The target is a DeoR family transcriptional regulator from Aquificota.

Target sequence: MGRKERILQLIEEGHTNVKSLAQKLGVSLMTVYRDIKELELEGRVVRKHGEVRLKEEQDDGHCSFCGKSVENRLEMVYRVGGRRIRACCAHCGLLLYRELEGKDILACMTKDFITGKLINCFTAWYVVGSSAEVCCSPSALAFERIEDARRFAKGFGGRVLNFEGAVKAVEEIMKRGTPVQLKL

Starting binder: GGKYAKRFKGNPKAARYLDKLMGMSDKEAEKFIDELGKYKKSYDKNYSPSRKRARPRYTAEERKDAMRVLRRARRTGSQNAIYYLMLMIRKALN

Folding the sequences together gives this model.
Amino acid sequence: MGRKERILQLIEEGHTNVKSLAQKLGVSLMTVYRDIKELELEGRVVRKHGEVRLKEEQDDGHCSFCGKSVENRLEMVYRVGGRRIRACCAHCGLLLYRELEGKDILACMTKDFITGKLINCFTAWYVVGSSAEVCCSPSALAFERIEDARRFAKGFGGRVLNFEGAVKAVEEIMKRGTPVQLKL
Amino acid sequence: GGKYAKRFKGNPKAARYLDKLMGMSDKEAEKFIDELGKYKKSYDKNYSPSRKRARPRYTAEERKDAMRVLRRARRTGSQNAIYYLMLMIRKALN
């Protein structure tokens, strides 16, 4: 991860002044000022009230893949090069990954379906193809704990998959057009 | 312009390509899909990023799969088929 991407990550974590950034990076204040100027010229940060903030993209409240209105309860959000790429649910978020996998993804966060807790997309467990019709089809629901995913799939069907498996499964179902029995 | 540009506001360029593709003849669509195949790294796990120039075109099998999905989308209006075509186009334009 390059120094500019590290700066963006530190800003997201709350380190929003030049002194704090320089301390965390182990570099001079002048080095950080130069990097911030470059990031600002690239449209990736802004300076407000003596702080450095990530440049907020226009959030029109719609999914970057399907165009549905985004409900915070189900959303999946990527951070790529200082931009937020927002999906209404894991179904569309997993499809967006197929566009993003060659890019520098800084973070992906989604919500646990049971608790609503913000969780890491890449370590979450997914139930793909259950009978739940909560957003897009085929459904993809994220869980922090595999035990919760397994309980859900027992009751409502679908396959319990890690991130990479879920990406492939959603794409395969869409390609074939028929949800096949997804038991293991 | 049309139907899919209103639906897929997150990527209006790709949606315009989808509108075109849905209206093409099968022969035109095969050529259009072949041109999209220049950027097929998302279809091939074994794709080598070390290639500097032209990327491989779709295989005959991949083109047949894309045409099968296109015909299903035209025949049935299947949302799954339409989303798969959108994914294919978006990856190519990425």
């Amino acid at each position: 991860m390059g120094r500019k991407e590290r700066i963006l990550q530190l800003i997201e974590e709350g380190h929003t002044n030049v002194k704090s950034l320089a301390q965390k990076l182990g570099v001079s204040l002048m080095t950080v000022y130069r990097d911030i100027k470059e990031l600002e010229l690239e449209g990736r940060v802004v300076r407000k009230h003596g702080e450095v903030r990530l440049k907020e993209e226009q959030d029109d409240g719609h999914c970057s893949f399907c165009g549905k209105s985004v409900e915070n309860r189900l959303e999946m959000v990527y951070r790529v090069g200082g931009r937020r790429i927002r999906a209404c649910c894991a179904h569309c978020g997993l499809l967006l990954y197929r566009e993003l996998e060659g890019k520098d993804i800084l973070a992906c966060m989604t919500k646990d379906f049971i608790t609503g807790k913000l969780i890491n997309c890449f370590t979450a467990w997914y139930v793909v193809g259950s009978s739940a019709e909560v957003c897009c089809s085929p459904s993809a629901l994220a869980f922090e704990r595999i035990e919760d995913a397994r309980r859900f799939a027992k009751g409502f069907g679908g396959r319990v998959l890690n991130f990479e498996g879920a990406v492939k499964a959603v794409e395969e179902i869409m390609k074939r057009g028929t949800p096949v029995q997804l038991k293991l | 312009g049309g139907k899919y540009a209103k639906r897929f506001k997150g990527n209006p360029k790709a949606a315009r390509y989808l509108d075109k593709l849905m209206g093409m003849s099968d022969k035109e669509a095969e050529k259009f899909i072949d041109e999209l195949g220049k950027y097929k790294k998302s279809y091939d796990k074994n794709y080598s990023p070390s290639r500097k120039r032209a990327r491989p075109r779709y295989t005959a099998e991949e083109r047949k799969d894309a045409m099968r999905v296109l015909r299903r989308a035209r025949r049935t209006g299947s949302q799954n088929a339409i989303y798969y075509l959108m994914l294919m186009i978006r990856k190519a334009l990425n």

All structures and binding effects here are computed, not measured.

## Trial 1: K9R

Binder Lys9 sits in a loop without steady target contact. K9R is predicted to favor binding and becomes the running best. Arg9 hydrogen-bonds to target His62 and rests against it, probably helped by its broad, flat guanidinium group.

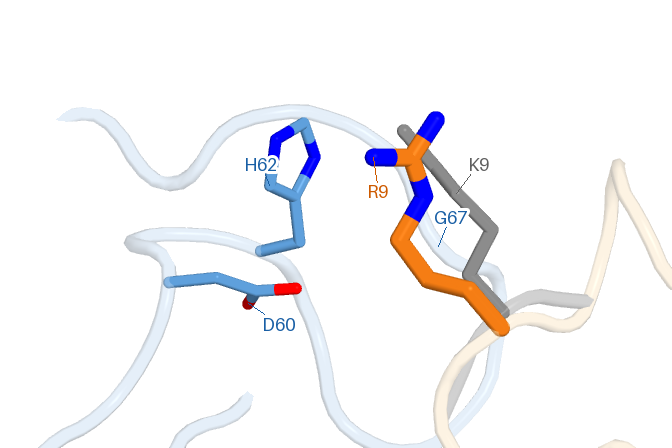
K9R near target Asp60, His62 and Gly67, with the old side chain gray, the new orange and target residues blue. These views use one predicted model apiece and draw its polar contacts as dashes; the text counts only contacts that most of the models share.

## Trial 2: R7K and R9L

Binder Arg7, in helix 1, grazes target Cys66 and Gly67, while Arg9 engages target His62. The predicted effect on binding is strongly unfavorable, and both changes are dropped. The binder cannot be placed reliably. Leucine's inability to form the His62 hydrogen bond may contribute.

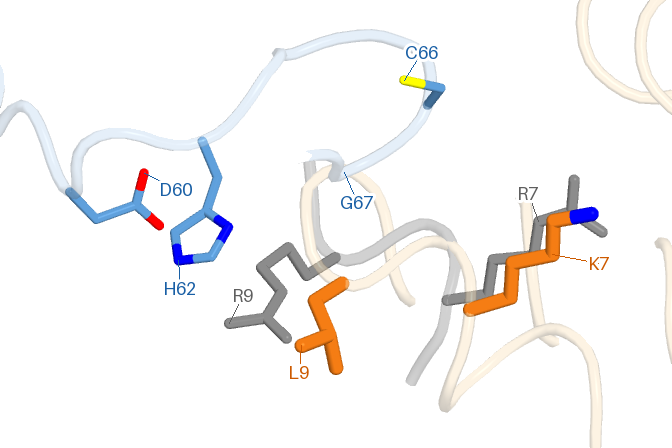
R9L and R7K near target Asp60, His62, Cys66 and Gly67.

## Trial 3: R9Y

Binder Arg9, the partner of target His62, now changes alone. In short, binding is likely worse, so arginine stays. Tyrosine also touches and hydrogen-bonds to His62, so contacts do not explain the loss; the missing positive charge may matter.

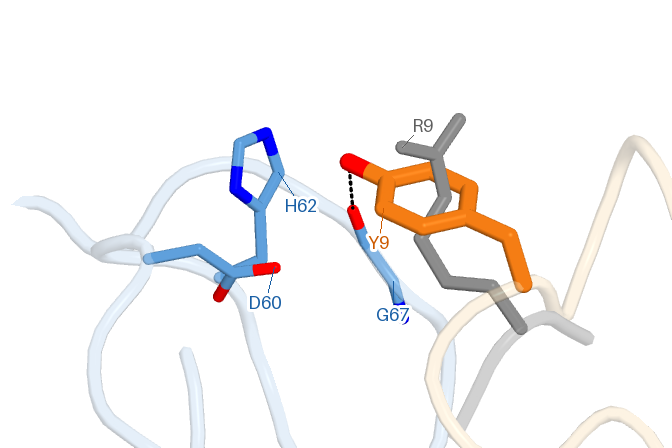
R9Y near target Asp60, His62 and Gly67.

## Trial 4: F8D and L87A

Binder loop residue Phe8 rests on target Cys66, and Leu87, in helix 5, meets target Phe65, Leu95, Arg98 and Glu171. Together the changes strongly disfavor modelled binding and are discarded. No dependable pose emerges, plausibly because two hydrophobic contacts are stripped back at once.

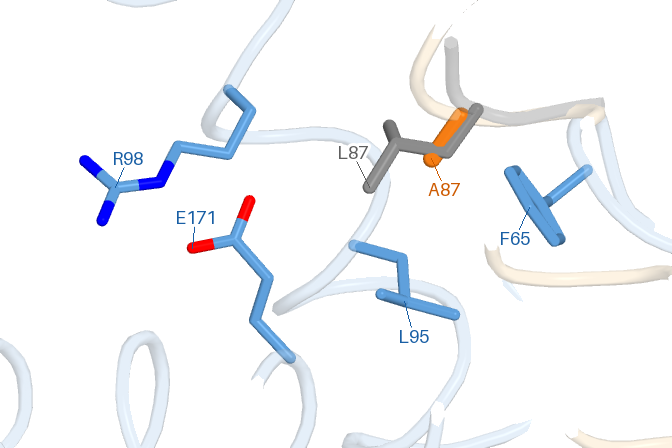
L87A near target Phe65, Leu95, Arg98 and Glu171.

## Trial 5: R9K and Y84F

Binder Arg9 bonds to target His62; Tyr84, in helix 5, lies against target Glu171, Met174 and Lys175. The computed effect is unfavorable, and the running best stands. Phe84 keeps those neighbours, whereas Lys9 only brushes His62. Given trial 1, losing arginine is the likelier cause.

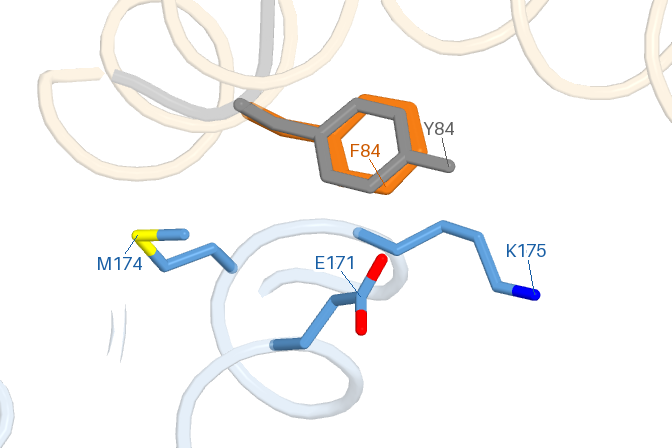
Y84F near target Glu171, Met174 and Lys175.

## Trial 6: R72I and K91E

Binder Arg72, in helix 4, hydrogen-bonds to the target backbone at Met174 and Lys175. Binder Lys91, in helix 5, touches the similarly charged target Arg98. The short version: likely much worse binding, with neither change kept. The pose is uncertain. Isoleucine cannot supply arginine's hydrogen bonds, which may outweigh any relief of charge repulsion.

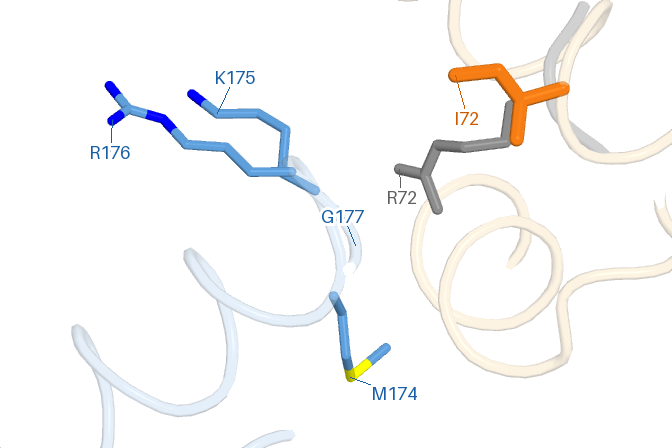
R72I, overlaid on the earlier pose, near target Met174, Lys175, Arg176 and Gly177.

## Trial 7: Q79E and K91R

Binder Gln79, in helix 5, has no stable target partner, and Lys91 leans on target Arg98. The pair is predicted to favor binding and joins the running best. Glu79 remains unengaged. Arg91 adds a hydrogen bond to the Arg98 backbone and a salt bridge to target Glu101, a possible source of the gain, though neither change is tested alone.

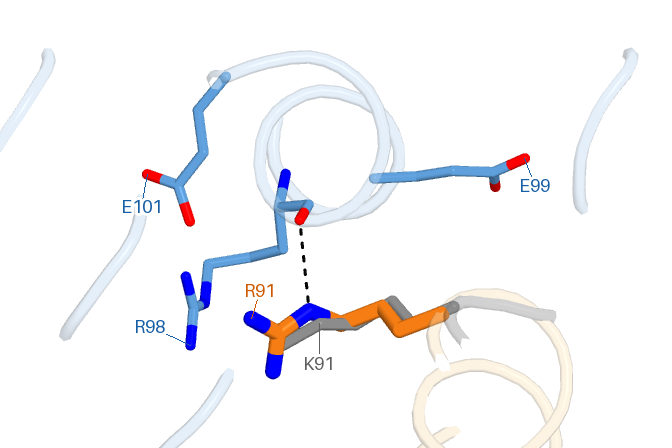
K91R near target Arg98, Glu99 and Glu101, with the old binder overlaid on the new pose.

## Trial 8: R72F and A81I

Binder Arg72 holds the target backbone at Met174 and Lys175, while Ala81, in helix 5, skims Met174. The expected effect on binding is strongly unfavorable, so both are dropped. Again the binder has no reliable placement. Lost hydrogen bonds would fit trial 6, but crowding by Ile81 is also possible.

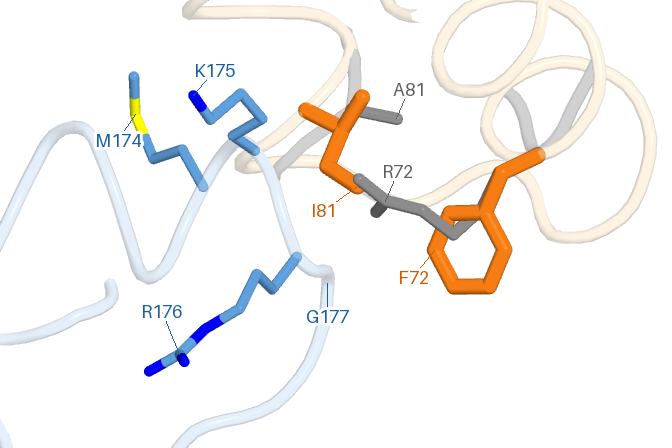
R72F and A81I, overlaid on the earlier pose, near target Met174, Lys175, Arg176 and Gly177.

## Trial 9: N80D and Y83H

In binder helix 5, Asn80 touches target Met174, and Tyr83 lies against target Phe65, Cys66, His91 and Met174. In brief, binding is likely better, and both changes carry forward.

Asp80 keeps Met174 and adds hydrogen bonds to the side chain and backbone of target Thr178. His83 hydrogen-bonds to target His91 and contacts Phe65 and Cys136. Binder Glu79 now engages the target too, through a salt bridge to Lys68, contact with Cys136 and a hydrogen bond to the Ser137 backbone. The smaller, polar ring may let this part of the helix settle closer.

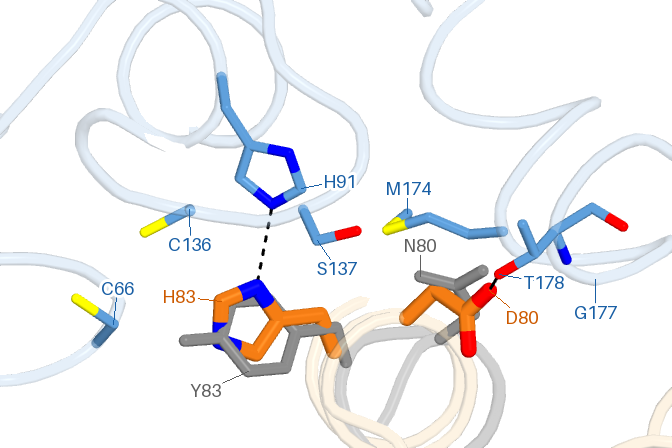
Y83H and N80D near target His91, Cys136, Ser137, Met174 and Thr178.

## Trial 10: F8V

Binder Phe8 lies against target Cys66. F8V disfavors binding in the prediction and is not kept. Valine only grazes target Phe65 and Cys66, suggesting it is too short to replace the ring.

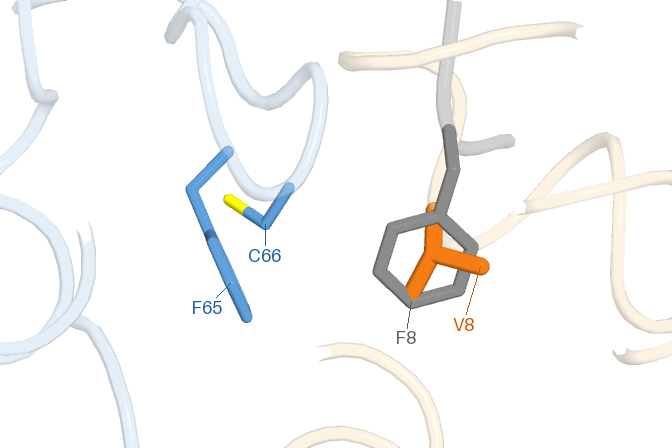
F8V near target Phe65 and Cys66.

## Trial 11: R9K and R91K

Binder Arg9 now forms a salt bridge with target Asp60 besides contacting His62 and Gly67; binder Arg91 rests on target Arg98. The computed effect is roughly null, leaving the running best unchanged. Lys9 scarcely reaches Asp60, but Lys91 gains a salt bridge to target Glu171, which may offset that loss.

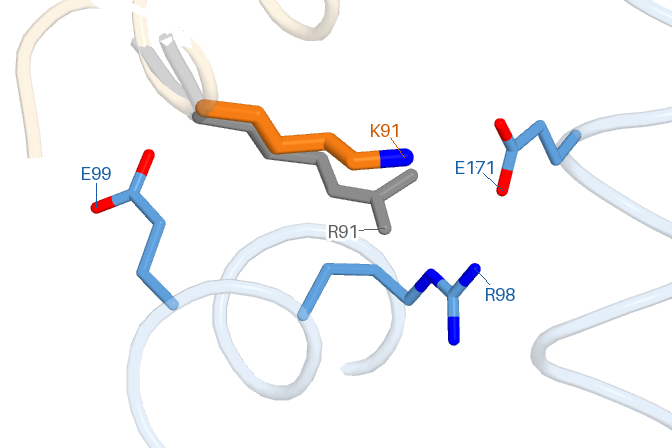
R91K near target Arg98, Glu99 and Glu171.

## Trial 12: R9K and E79K

Binder Arg9 engages target Asp60, His62 and Gly67, and Glu79 engages target Lys68, Cys136 and Ser137. The upshot is likely worse binding, so neither change stays. Neither lysine finds a steady partner, and binder Asp80 loses its bond to the side chain of target Thr178. Reversing the charge near Lys68 probably adds to the cost of losing Arg9.

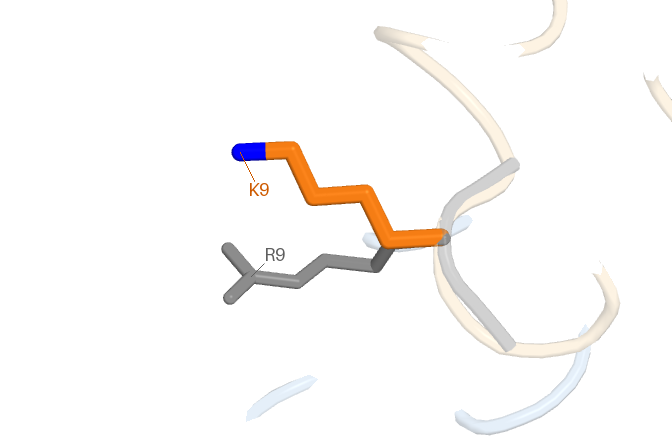
R9K, with the old binder overlaid on the new pose and no target residue close enough to draw.

## Trial 13: L87F

Binder Leu87 sits among target Phe65, Leu95, Arg98 and Glu171. L87F has an essentially neutral influence on predicted binding, and leucine stays. Phenylalanine keeps these neighbours and adds target Met174. Losses elsewhere may cancel the gain: binder Tyr84 leaves target Glu171, and binder Arg90 loses its bond to the Phe65 backbone.

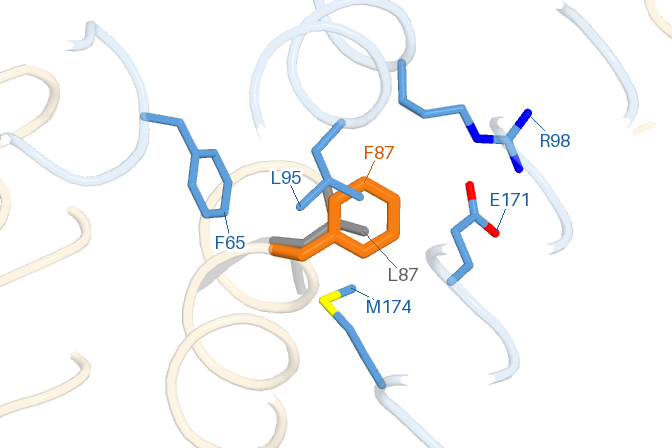
L87F near target Phe65, Leu95, Arg98, Glu171 and Met174.

## Trial 14: F8L and L87V

Binder Phe8 touches target Cys66, while Leu87 spans target Phe65, Leu95, Arg98 and Glu171. The modelled effect is unfavorable, and the pair is dropped. Leu8 retains Cys66, but Val87 no longer reaches Arg98 or Glu171. The smaller side chains probably fill the interface less well, though their effects are not separated.

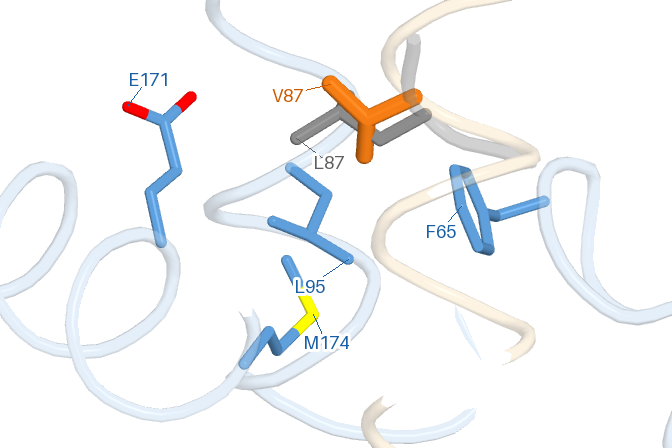
L87V near target Phe65, Leu95, Glu171 and Met174, with the old binder overlaid on the new pose.

## Trial 15: D65Q and H83F

Binder Asp65, in helix 4, forms a salt bridge with target Lys175; His83 bonds to target His91 and touches Phe65 and Cys136. In short, binding is likely far worse, and neither change is kept. Gln65 trades the salt bridge for a backbone hydrogen bond. Phe83 packs much as tyrosine did, without the His91 bond, and binder Glu79 loses its target contacts. This suggests that histidine supports the surrounding polar network, although the lost salt bridge may also count.

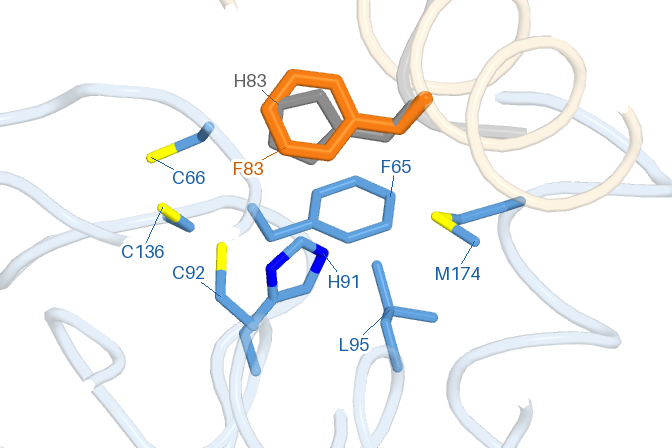
H83F near target Phe65, Cys66, His91, Cys136 and Met174.

## What the target wants

The best design comes from trial 9 and carries K9R, Q79E, N80D, Y83H and K91R. It is predicted to bind far better than the start, with a confidently modelled interface.

Final binder: GGKYAKRFRGNPKAARYLDKLMGMSDKEAEKFIDELGKYKKSYDKNYSPSRKRARPRYTAEERKDAMRVLRRARRTGSEDAIHYLMLMIRRALN

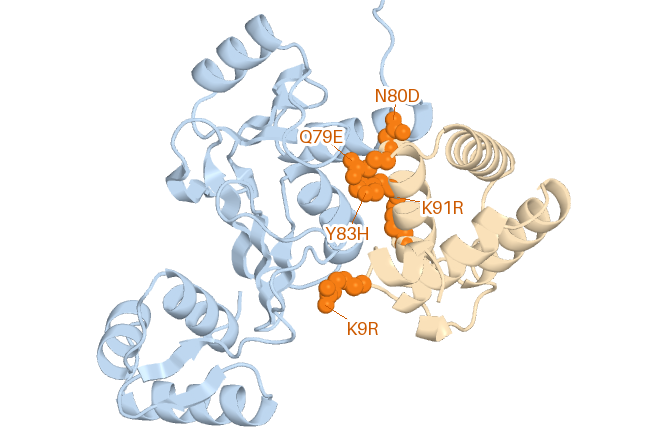
The final complex, with the target pale blue, the binder pale orange and changed side chains as orange spheres.

Binder helix 5 carries most of the interface. The predictions favor acidic residues at 79 and 80 together with histidine at 83, facing target Lys68, Thr178 and His91 respectively. Binder position 87 suits a sizeable hydrophobic residue, leucine or phenylalanine, and the best designs keep a positive charge at 91. Binder Tyr84 supplies packing, and Arg90, never varied, pairs with target Glu99.

Elsewhere on the binder, the predictions favor Phe8 against target Cys66, Arg9 beside target Asp60 and His62, and Asp65 and Arg72 around target Lys175. They argue against small side chains at binder positions 8 and 87, hydrophobic replacements at 9, 72 and 83, and a positive charge at 79, although most of these cautions rest on paired changes.